# Side-chain changes in a nanobody designed against a tyrosine recombinase

Target, a tyrosine recombinase sequence from Enterobacterales: MPNRRYLTESEVHRLLVAAKQGRNPERDCCLIWMCYIHGCRVSEISHWRLSDVDFASECIYIHRLKNGFSTIHPLYPIEKEVLFSWIAKRSSYKNAESDWVFLSRNGNRISRQVMTPTY

Starting nanobody: QVQLVESGGGLVQAGGSLRLSCAVSGRTSRFSPHGWFRQAPGKEREFVATIVSSIRFTLYADSVKGRFTISRDTAKNMVFLQMNSLKIEDTALYYCAVARGLDRDGLTNPGFYDYWGQGTQVTVSS

Structure prediction before any mutation:
């Protein structure tokens, strides 16, 4: 059996159901969709900045942690939906003026442990 | 308290252009939508455009898409509406508005917006 780094559709569905019942449903659903569609690691997503999000151009500018080059990723319809929903809810989190896209309830940049997948 | 003052309205011939300005005073969050609405005589106030500049988000009514452009100068706390290819049906009193919160489904709803200007008249003649 190949090593399963990637989530299947059924695994994504189960994670989304669990996230919707958790403490941070909008944030965690957004994280799950972004990881699934872009194949990004949580450590990469945790460094996304609002200033790199461009809804008008339907893209996000992704800064890679290692080897330093950046890419432009399209925002597909489901990504635009969940990202906007999270950003709307994010305005009620501590330190909402921060440029980090993803915040903990304490207003800090999220850590990798927030999105450790479980099967 | 947020106060809004519109300017730049006037009489213009169909096919012409006009730029509306809105001076915003008071504190808003970086996620506050800033929008334009319009009201023709005997009609309800209708959505024109809104911007959330911190995430480069804009939304336009279908009737104005491609002709109107909303923008914001956050340093001067100004909101603008560039109106090109004006039509007689664009004749209305134009209002600037700001909401305290962000809700995607509420952006086109006048009831979602908490602060309003007095309006500036735009009249398009043939």
């Amino acid at each position: 059996m190949p090593n399963r780094r990637y989530l299947t559709e059924s695994e994504v569905h189960r994670l989304l159901v669990a996230a919707k019942q958790g403490r941070n449903p909008e944030r965690d659903c957004c994280l799950i969709w972004m990881c699934y569609i872009h194949g990004c690691r949580v450590s990469e997503i945790s460094h996304w900045r609002l200033s790199d999000v461009d809804f008008a151009s339907e893209c996000i500018y992704i800064h890679r942690l290692k080897n330093g080059f950046s890419t432009i990723h399209p925002l597909y319809p489901i990504e635009k939906e969940v990202l906007f929903s999270w950003i709307a809810k994010r305005s009620s989190y501590k330190n909402a003026e921060s440029d980090w896209v993803f915040l903990s309830r304490n207003g800090n940049r999220i850590s990798r442990q927030v999105m450790t997948p479980t099967y | 308290q947020v106060q809004l003052v519109e300017s730049g309205g006037g009489l213009v011939q169909a096919g012409g252009s006009l730029r509306l300005s809105c001076a915003v005073s008071g504190r808003t969050s970086r996620f506050s939508p800033h929008g334009w609405f319009r009201q023709a005589p005997g009609k309800e106030r209708e959505f024109v455009a809104t911007i959330v500049s911190s995430i480069r988000f804009t939304l336009y009514a279908d009737s104005v898409k491609g002709r109107f452009t909303i923008s914001r100068d956050t340093a001067k706390n100004m909101v603008f509406l560039q109106m090109n290819s004006l039509k007689i049906e664009d004749t209305a009193l134009y209002y600037c508005a700001v909401a305290r919160g962000l809700d995607r489904d509420g952006l086109t709803n006048p009831g979602f917006y908490d602060y309003w200007g007095q309006g500036t008249q735009v009249t398009v003649s043939s």

The target site includes helix residues L50, F84, I87 and A88, and loops at V53 to A56 and E97 to D99. Numbering is sequential along each chain, not by an antibody scheme. All structures and binding outcomes here are computed, not measured. Each round changes the parent sequence, meaning the best nanobody so far.

## Round 1: F31->L

If the parent sequence acquires F31->L, which way does predicted binding move? Sharply upward, and the change is kept.

Both side chains at this CDR1 position rest against target L50 and I87. The smaller, more flexible leucine probably fits this hydrophobic patch better than a rigid ring.

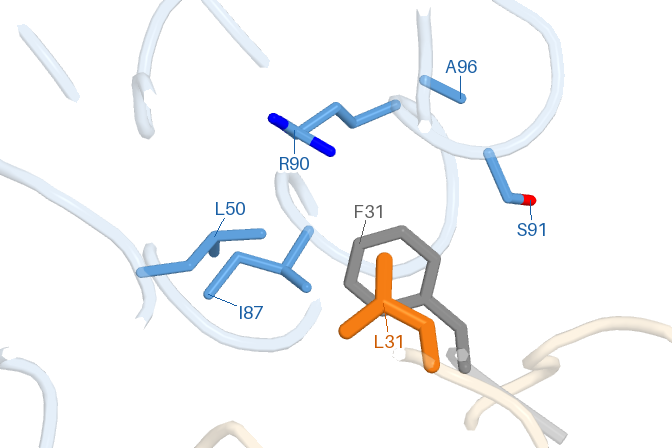
F31->L near target L50 and I87, with the old side chain gray, the new one orange and target residues blue. Here and below, any dashes link polar atoms that lie close in one sampled model; some don't hold up in repeat predictions, and the text doesn't count them.

## Round 2: S29->R and S54->T

Do S29->R and S54->T give the target a stronger predicted partner? Yes, a stronger one, and both carry forward.

In CDR1, R29 lies against target E97, which serine only grazed, while binder R30 stops packing there. In CDR2, T54 turns glancing contacts with target L50, S51 and V53 into packing against L50, perhaps through its extra methyl group. Neither change can be credited alone.

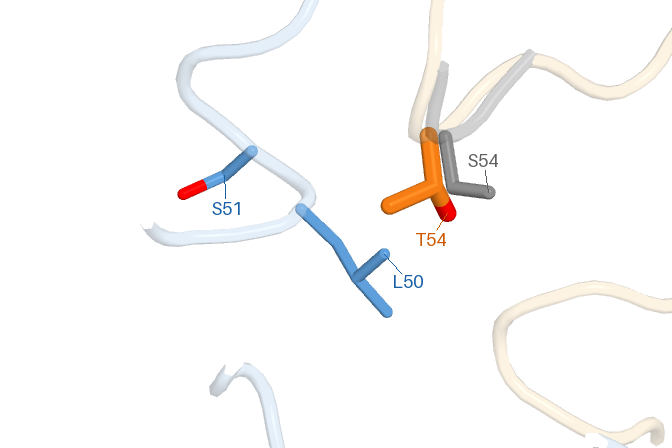
S54->T beside target L50 and S51.

## Round 3: L102->R

Does L102->R compromise recognition of the target? Yes, predicted recognition suffers badly, so leucine stays.

In CDR3, L102 sits against target F84, I87 and A88. With arginine, the nanobody cannot be placed reliably. A long, charged side chain probably suits this nonpolar surface poorly.

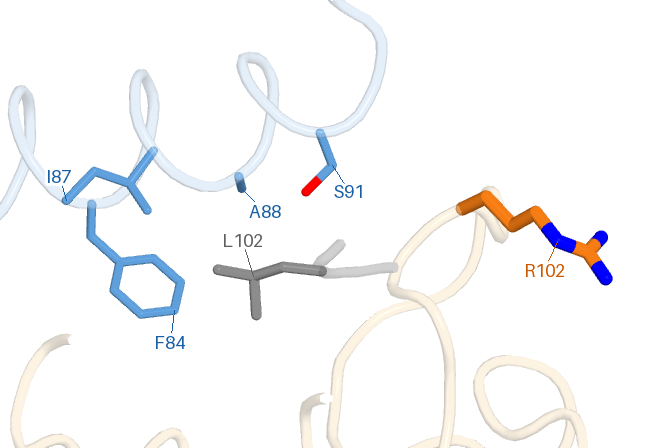
L102->R overlaid on the parent's pose, near target F84, I87 and A88.

## Round 4: L31->F and G101->R

Does the variant with L31->F and G101->R enhance modelled binding? No, it greatly reduces it, and both changes are dropped.

F31 still meets target L50 and I87, but binder T54 and I55 lose their packing with L50. Binder R30 replaces R29 against target E97 and gains a hydrogen bond to the target S98 backbone. Position 101 in CDR3 makes no lasting contact either way. The ring may displace its neighbours, though this pair cannot separate the two effects.

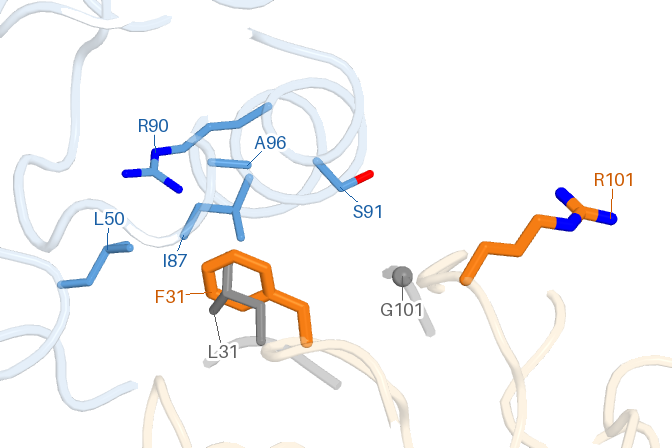
L31->F and G101->R, with target L50, I87 and R90.

## Round 5: H34->F

Suppose the parent sequence gains H34->F: where does binding go? Probably nowhere; the prediction stays about flat, and H34 remains.

Neither side chain at this CDR1 position touches the target consistently, so the added hydrophobicity seems to find no partner.

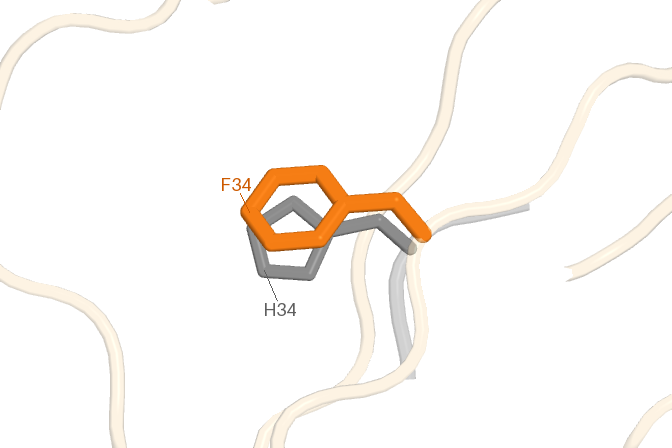
H34->F, with no target residue near enough to draw.

## Round 6: G106->L

Is G106->L expected to make a stronger partner? No, a roughly equivalent one, so glycine stays.

This CDR3 position lacks stable target contact before and after, which may explain why extra bulk matters little.

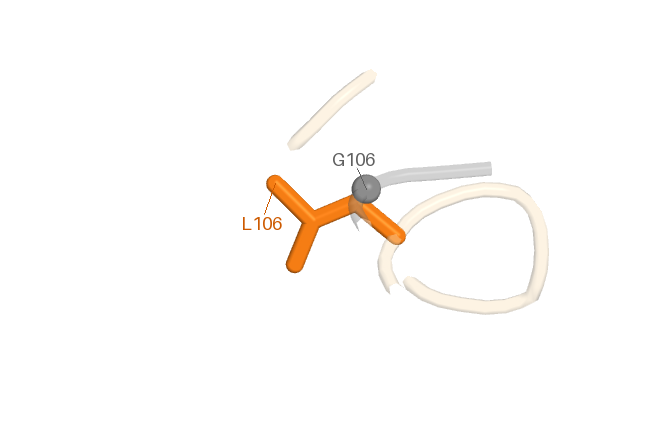
G106->L, with no target residue within drawing range.

## Round 7: I55->T

Does I55->T impair recognition? Yes, severely in the prediction, and it is discarded.

In CDR2, I55 nestles among target L50, V53, F55, F84 and I87, and its backbone hydrogen-bonds to that of F55. The threonine variant yields no dependable arrangement. A shorter side chain bearing a hydroxyl probably underfills this hydrophobic hollow and is costly to bury.

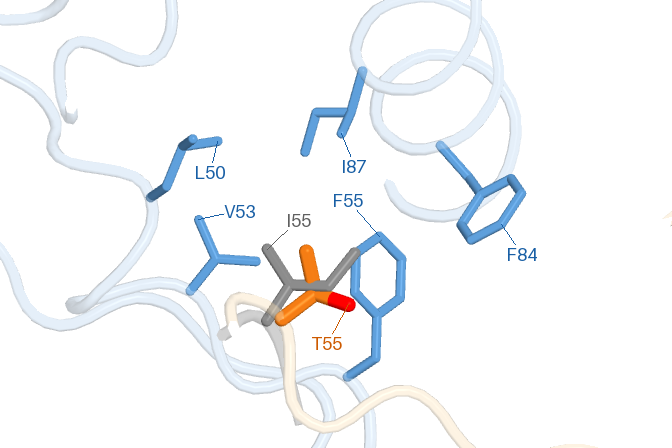
I55->T overlaid on the parent's pose, among target L50, V53, F55, F84 and I87.

## Round 8: L102->I

Does L102->I enhance binding? No, computed binding is essentially unaltered, and the parent sequence stands.

Isoleucine keeps target F84 and A88 but loses I87. Similar aliphatic character appears sufficient despite the different branching.

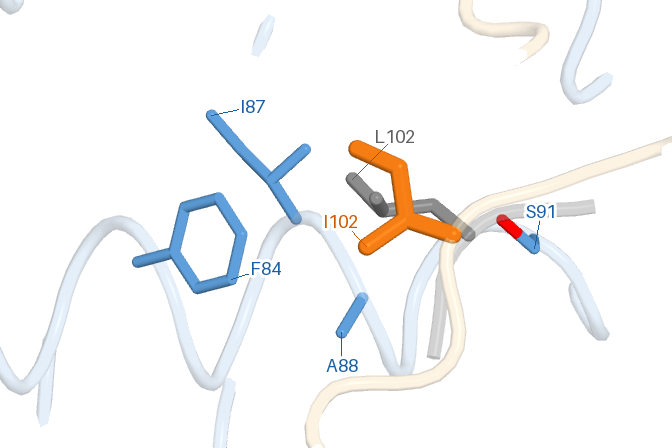
L102->I beside target F84, I87 and A88.

## Round 9: L102->Q

With L102->Q, which direction would predicted binding take? Steeply downward, so leucine is retained.

Leucine's contacts with target F84, I87 and A88 give way to an uncertain placement of the nanobody. Glutamine is uncharged and near leucine in size, suggesting that polarity alone is unwelcome here.

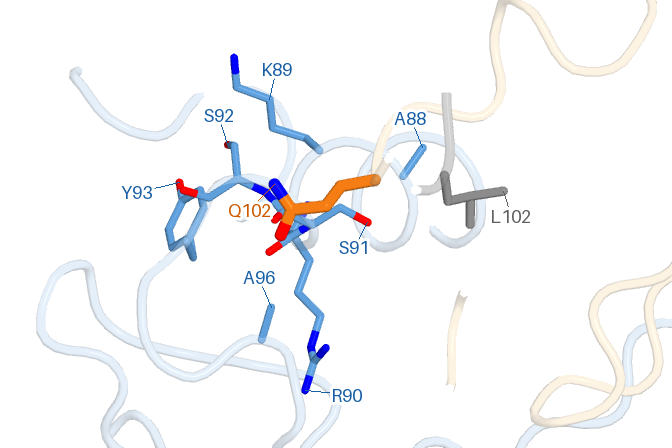
L102->Q overlaid on the parent's pose, with target A88 to Y93 and A96.

## Round 10: R56->G

Does R56->G offer the target a stronger partner? No, a weaker one is predicted, and arginine stays.

In CDR2, R56 hydrogen-bonds to the backbone of target S51 and V53, and lies along target D54, forming a salt bridge. Glycine preserves only the bond between its own backbone and that of target A56. The missing side-chain interactions probably explain the decline, perhaps along with a looser loop.

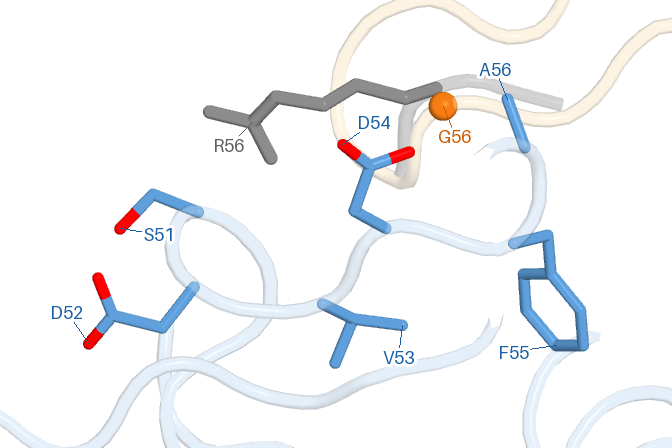
R56->G beside target S51 to A56.

## Round 11: R104->Q

Is recognition compromised by R104->Q? No, modelled recognition is about the same, and the change is not adopted.

In CDR3, glutamine gives up arginine's salt bridge to target E81, stays against target F84 and S85, and adds a hydrogen bond to S85. Either the exchange balances out or the salt bridge contributes little.

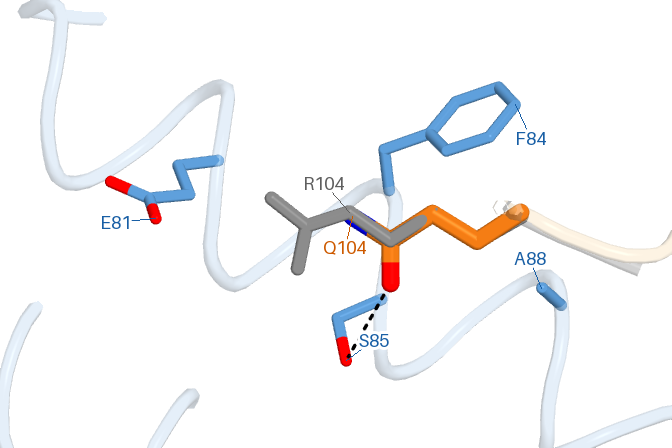
R104->Q near target E81, F84 and S85.

## Round 12: R29->V

Does the R29->V variant enhance binding? No, predicted binding holds level, so R29 remains.

Valine also rests against target E97, and binder R104 gains a hydrogen bond to target S85. Positive charge at position 29 seems unnecessary, even beside an acidic residue.

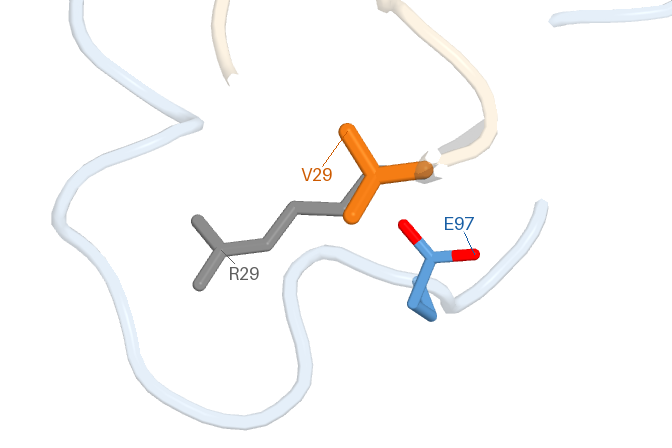
R29->V beside target E97.

## Round 13: T58->Y

If the parent sequence takes on T58->Y, how does computed binding move? Upward, and the change carries forward.

Threonine at this CDR2 position has no persistent contact, whereas tyrosine reaches target A56. The ring plausibly extends the interface enough to outweigh binder I55 losing its contact with target F84.

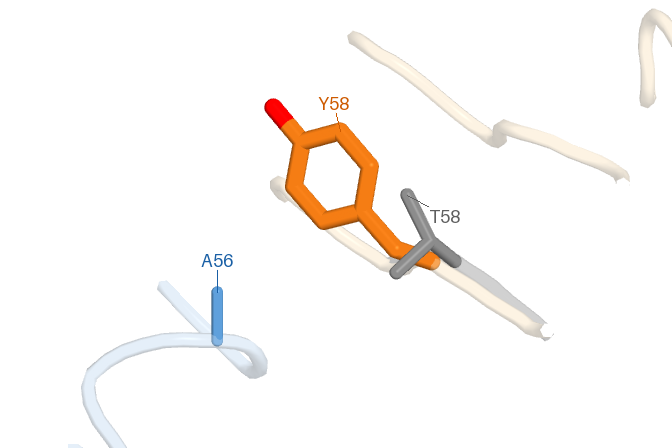
T58->Y beside target A56.

## Round 14: L31->F

Does L31->F alone make a stronger partner than the parent sequence? No, a much weaker one is predicted, so L31 stays.

Contacts with target L50 and I87 persist, but the neighbours shift. Binder R29 leaves target E97, binder T54 leaves target L50, and binder R30 trades a hydrogen bond with target E97 for one with S98. Binder I55 regains target F84. The ring seems to disturb the surrounding fit, and could account for round 4 without G101->R.

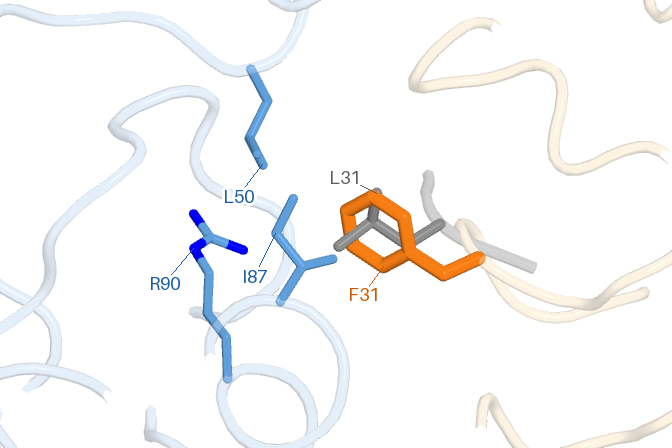
L31->F near target L50, I87 and R90.

## Round 15: L102->V

Does L102->V compromise recognition? No, predicted recognition is largely unaffected, and the parent sequence is unchanged.

Valine holds target F84 and A88 but not I87. Binder R104 leaves target F84, gaining a salt bridge to target E81 and a hydrogen bond to S85. A smaller aliphatic residue appears adequate, possibly helped by that adjustment.

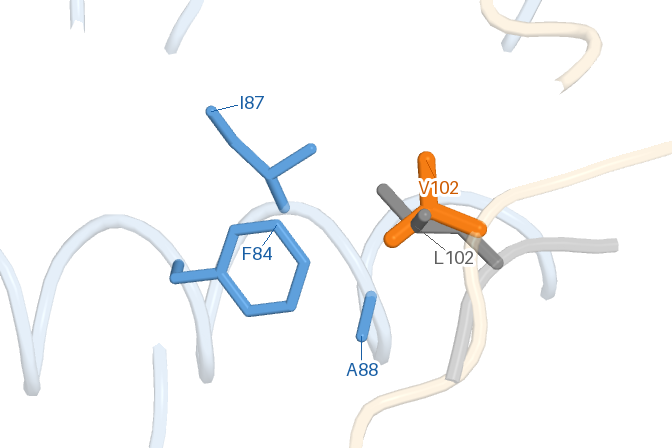
L102->V beside target F84, I87 and A88.

## Round 16: L102->I

With binder Y58 present, does L102->I enhance binding? No, modelled binding is again about equal, and leucine stays.

Isoleucine once more keeps target F84 and A88 without I87, suggesting that this position need not reach I87.

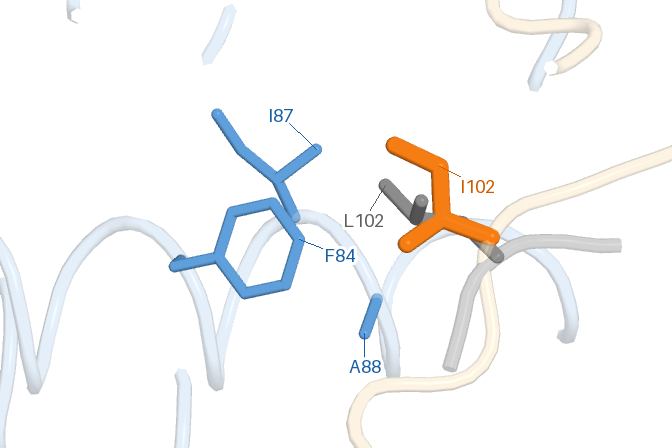
L102->I with target F84, I87 and A88.

## Round 17: L102->Y

Were the parent sequence to acquire L102->Y, where would predicted binding go? Far downward, and the change is dropped.

Like leucine, tyrosine meets target F84, I87 and A88, while binder R30 adds contact with target S98. These contacts do not explain the loss; the ring's bulk or its hydroxyl may be poorly accommodated.

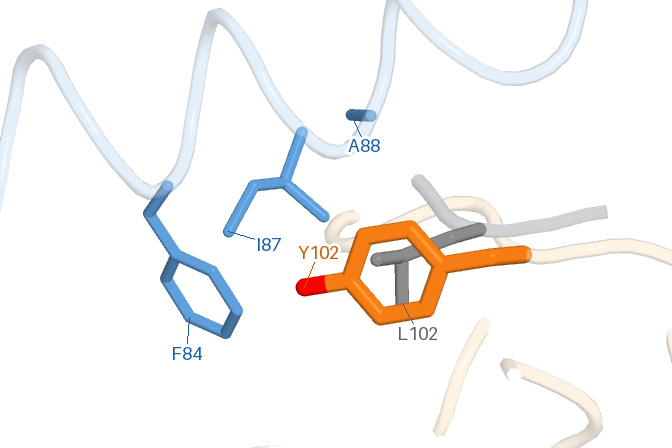
L102->Y beside target F84, I87 and A88.

## The resulting design

The best design overall: QVQLVESGGGLVQAGGSLRLSCAVSGRTRRLSPHGWFRQAPGKEREFVATIVSTIRFYLYADSVKGRFTISRDTAKNMVFLQMNSLKIEDTALYYCAVARGLDRDGLTNPGFYDYWGQGTQVTVSS

It carries S29->R, F31->L, S54->T and T58->Y. It is predicted to bind far better than the starting nanobody, and its interface is modelled with confidence.

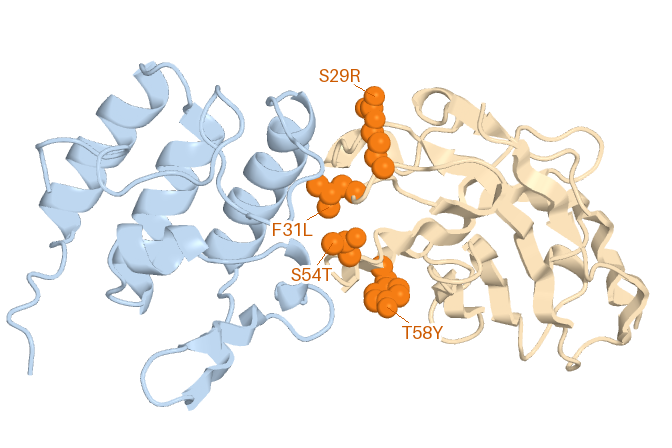
The whole complex, with the target pale blue, the nanobody pale orange and side chains that differ from the start as orange spheres.

## What this target wants

The predictions favor an aliphatic core: binder L31 against target L50 and I87, binder I55 in the hollow around target V53 and F55, and leucine, isoleucine or valine at binder 102 against target F84 and A88.

Around that core, they favor binder R56 for its bonds to target D54 and the nearby backbone, and binder Y58 for its reach to target A56. Binder R29 and T54 help as a pair, though valine serves equally at 29. Binder R30 pairs with target D99, and binder F57 meets target F55 and F84, but neither is tested. The changes tried at binder 34, 104 and 106 make little difference.

The predictions argue against phenylalanine at binder 31, threonine at 55, glycine at 56, and arginine, glutamine or tyrosine at 102. At the three core positions, they prefer branched, nonpolar side chains to the polar or aromatic alternatives tried.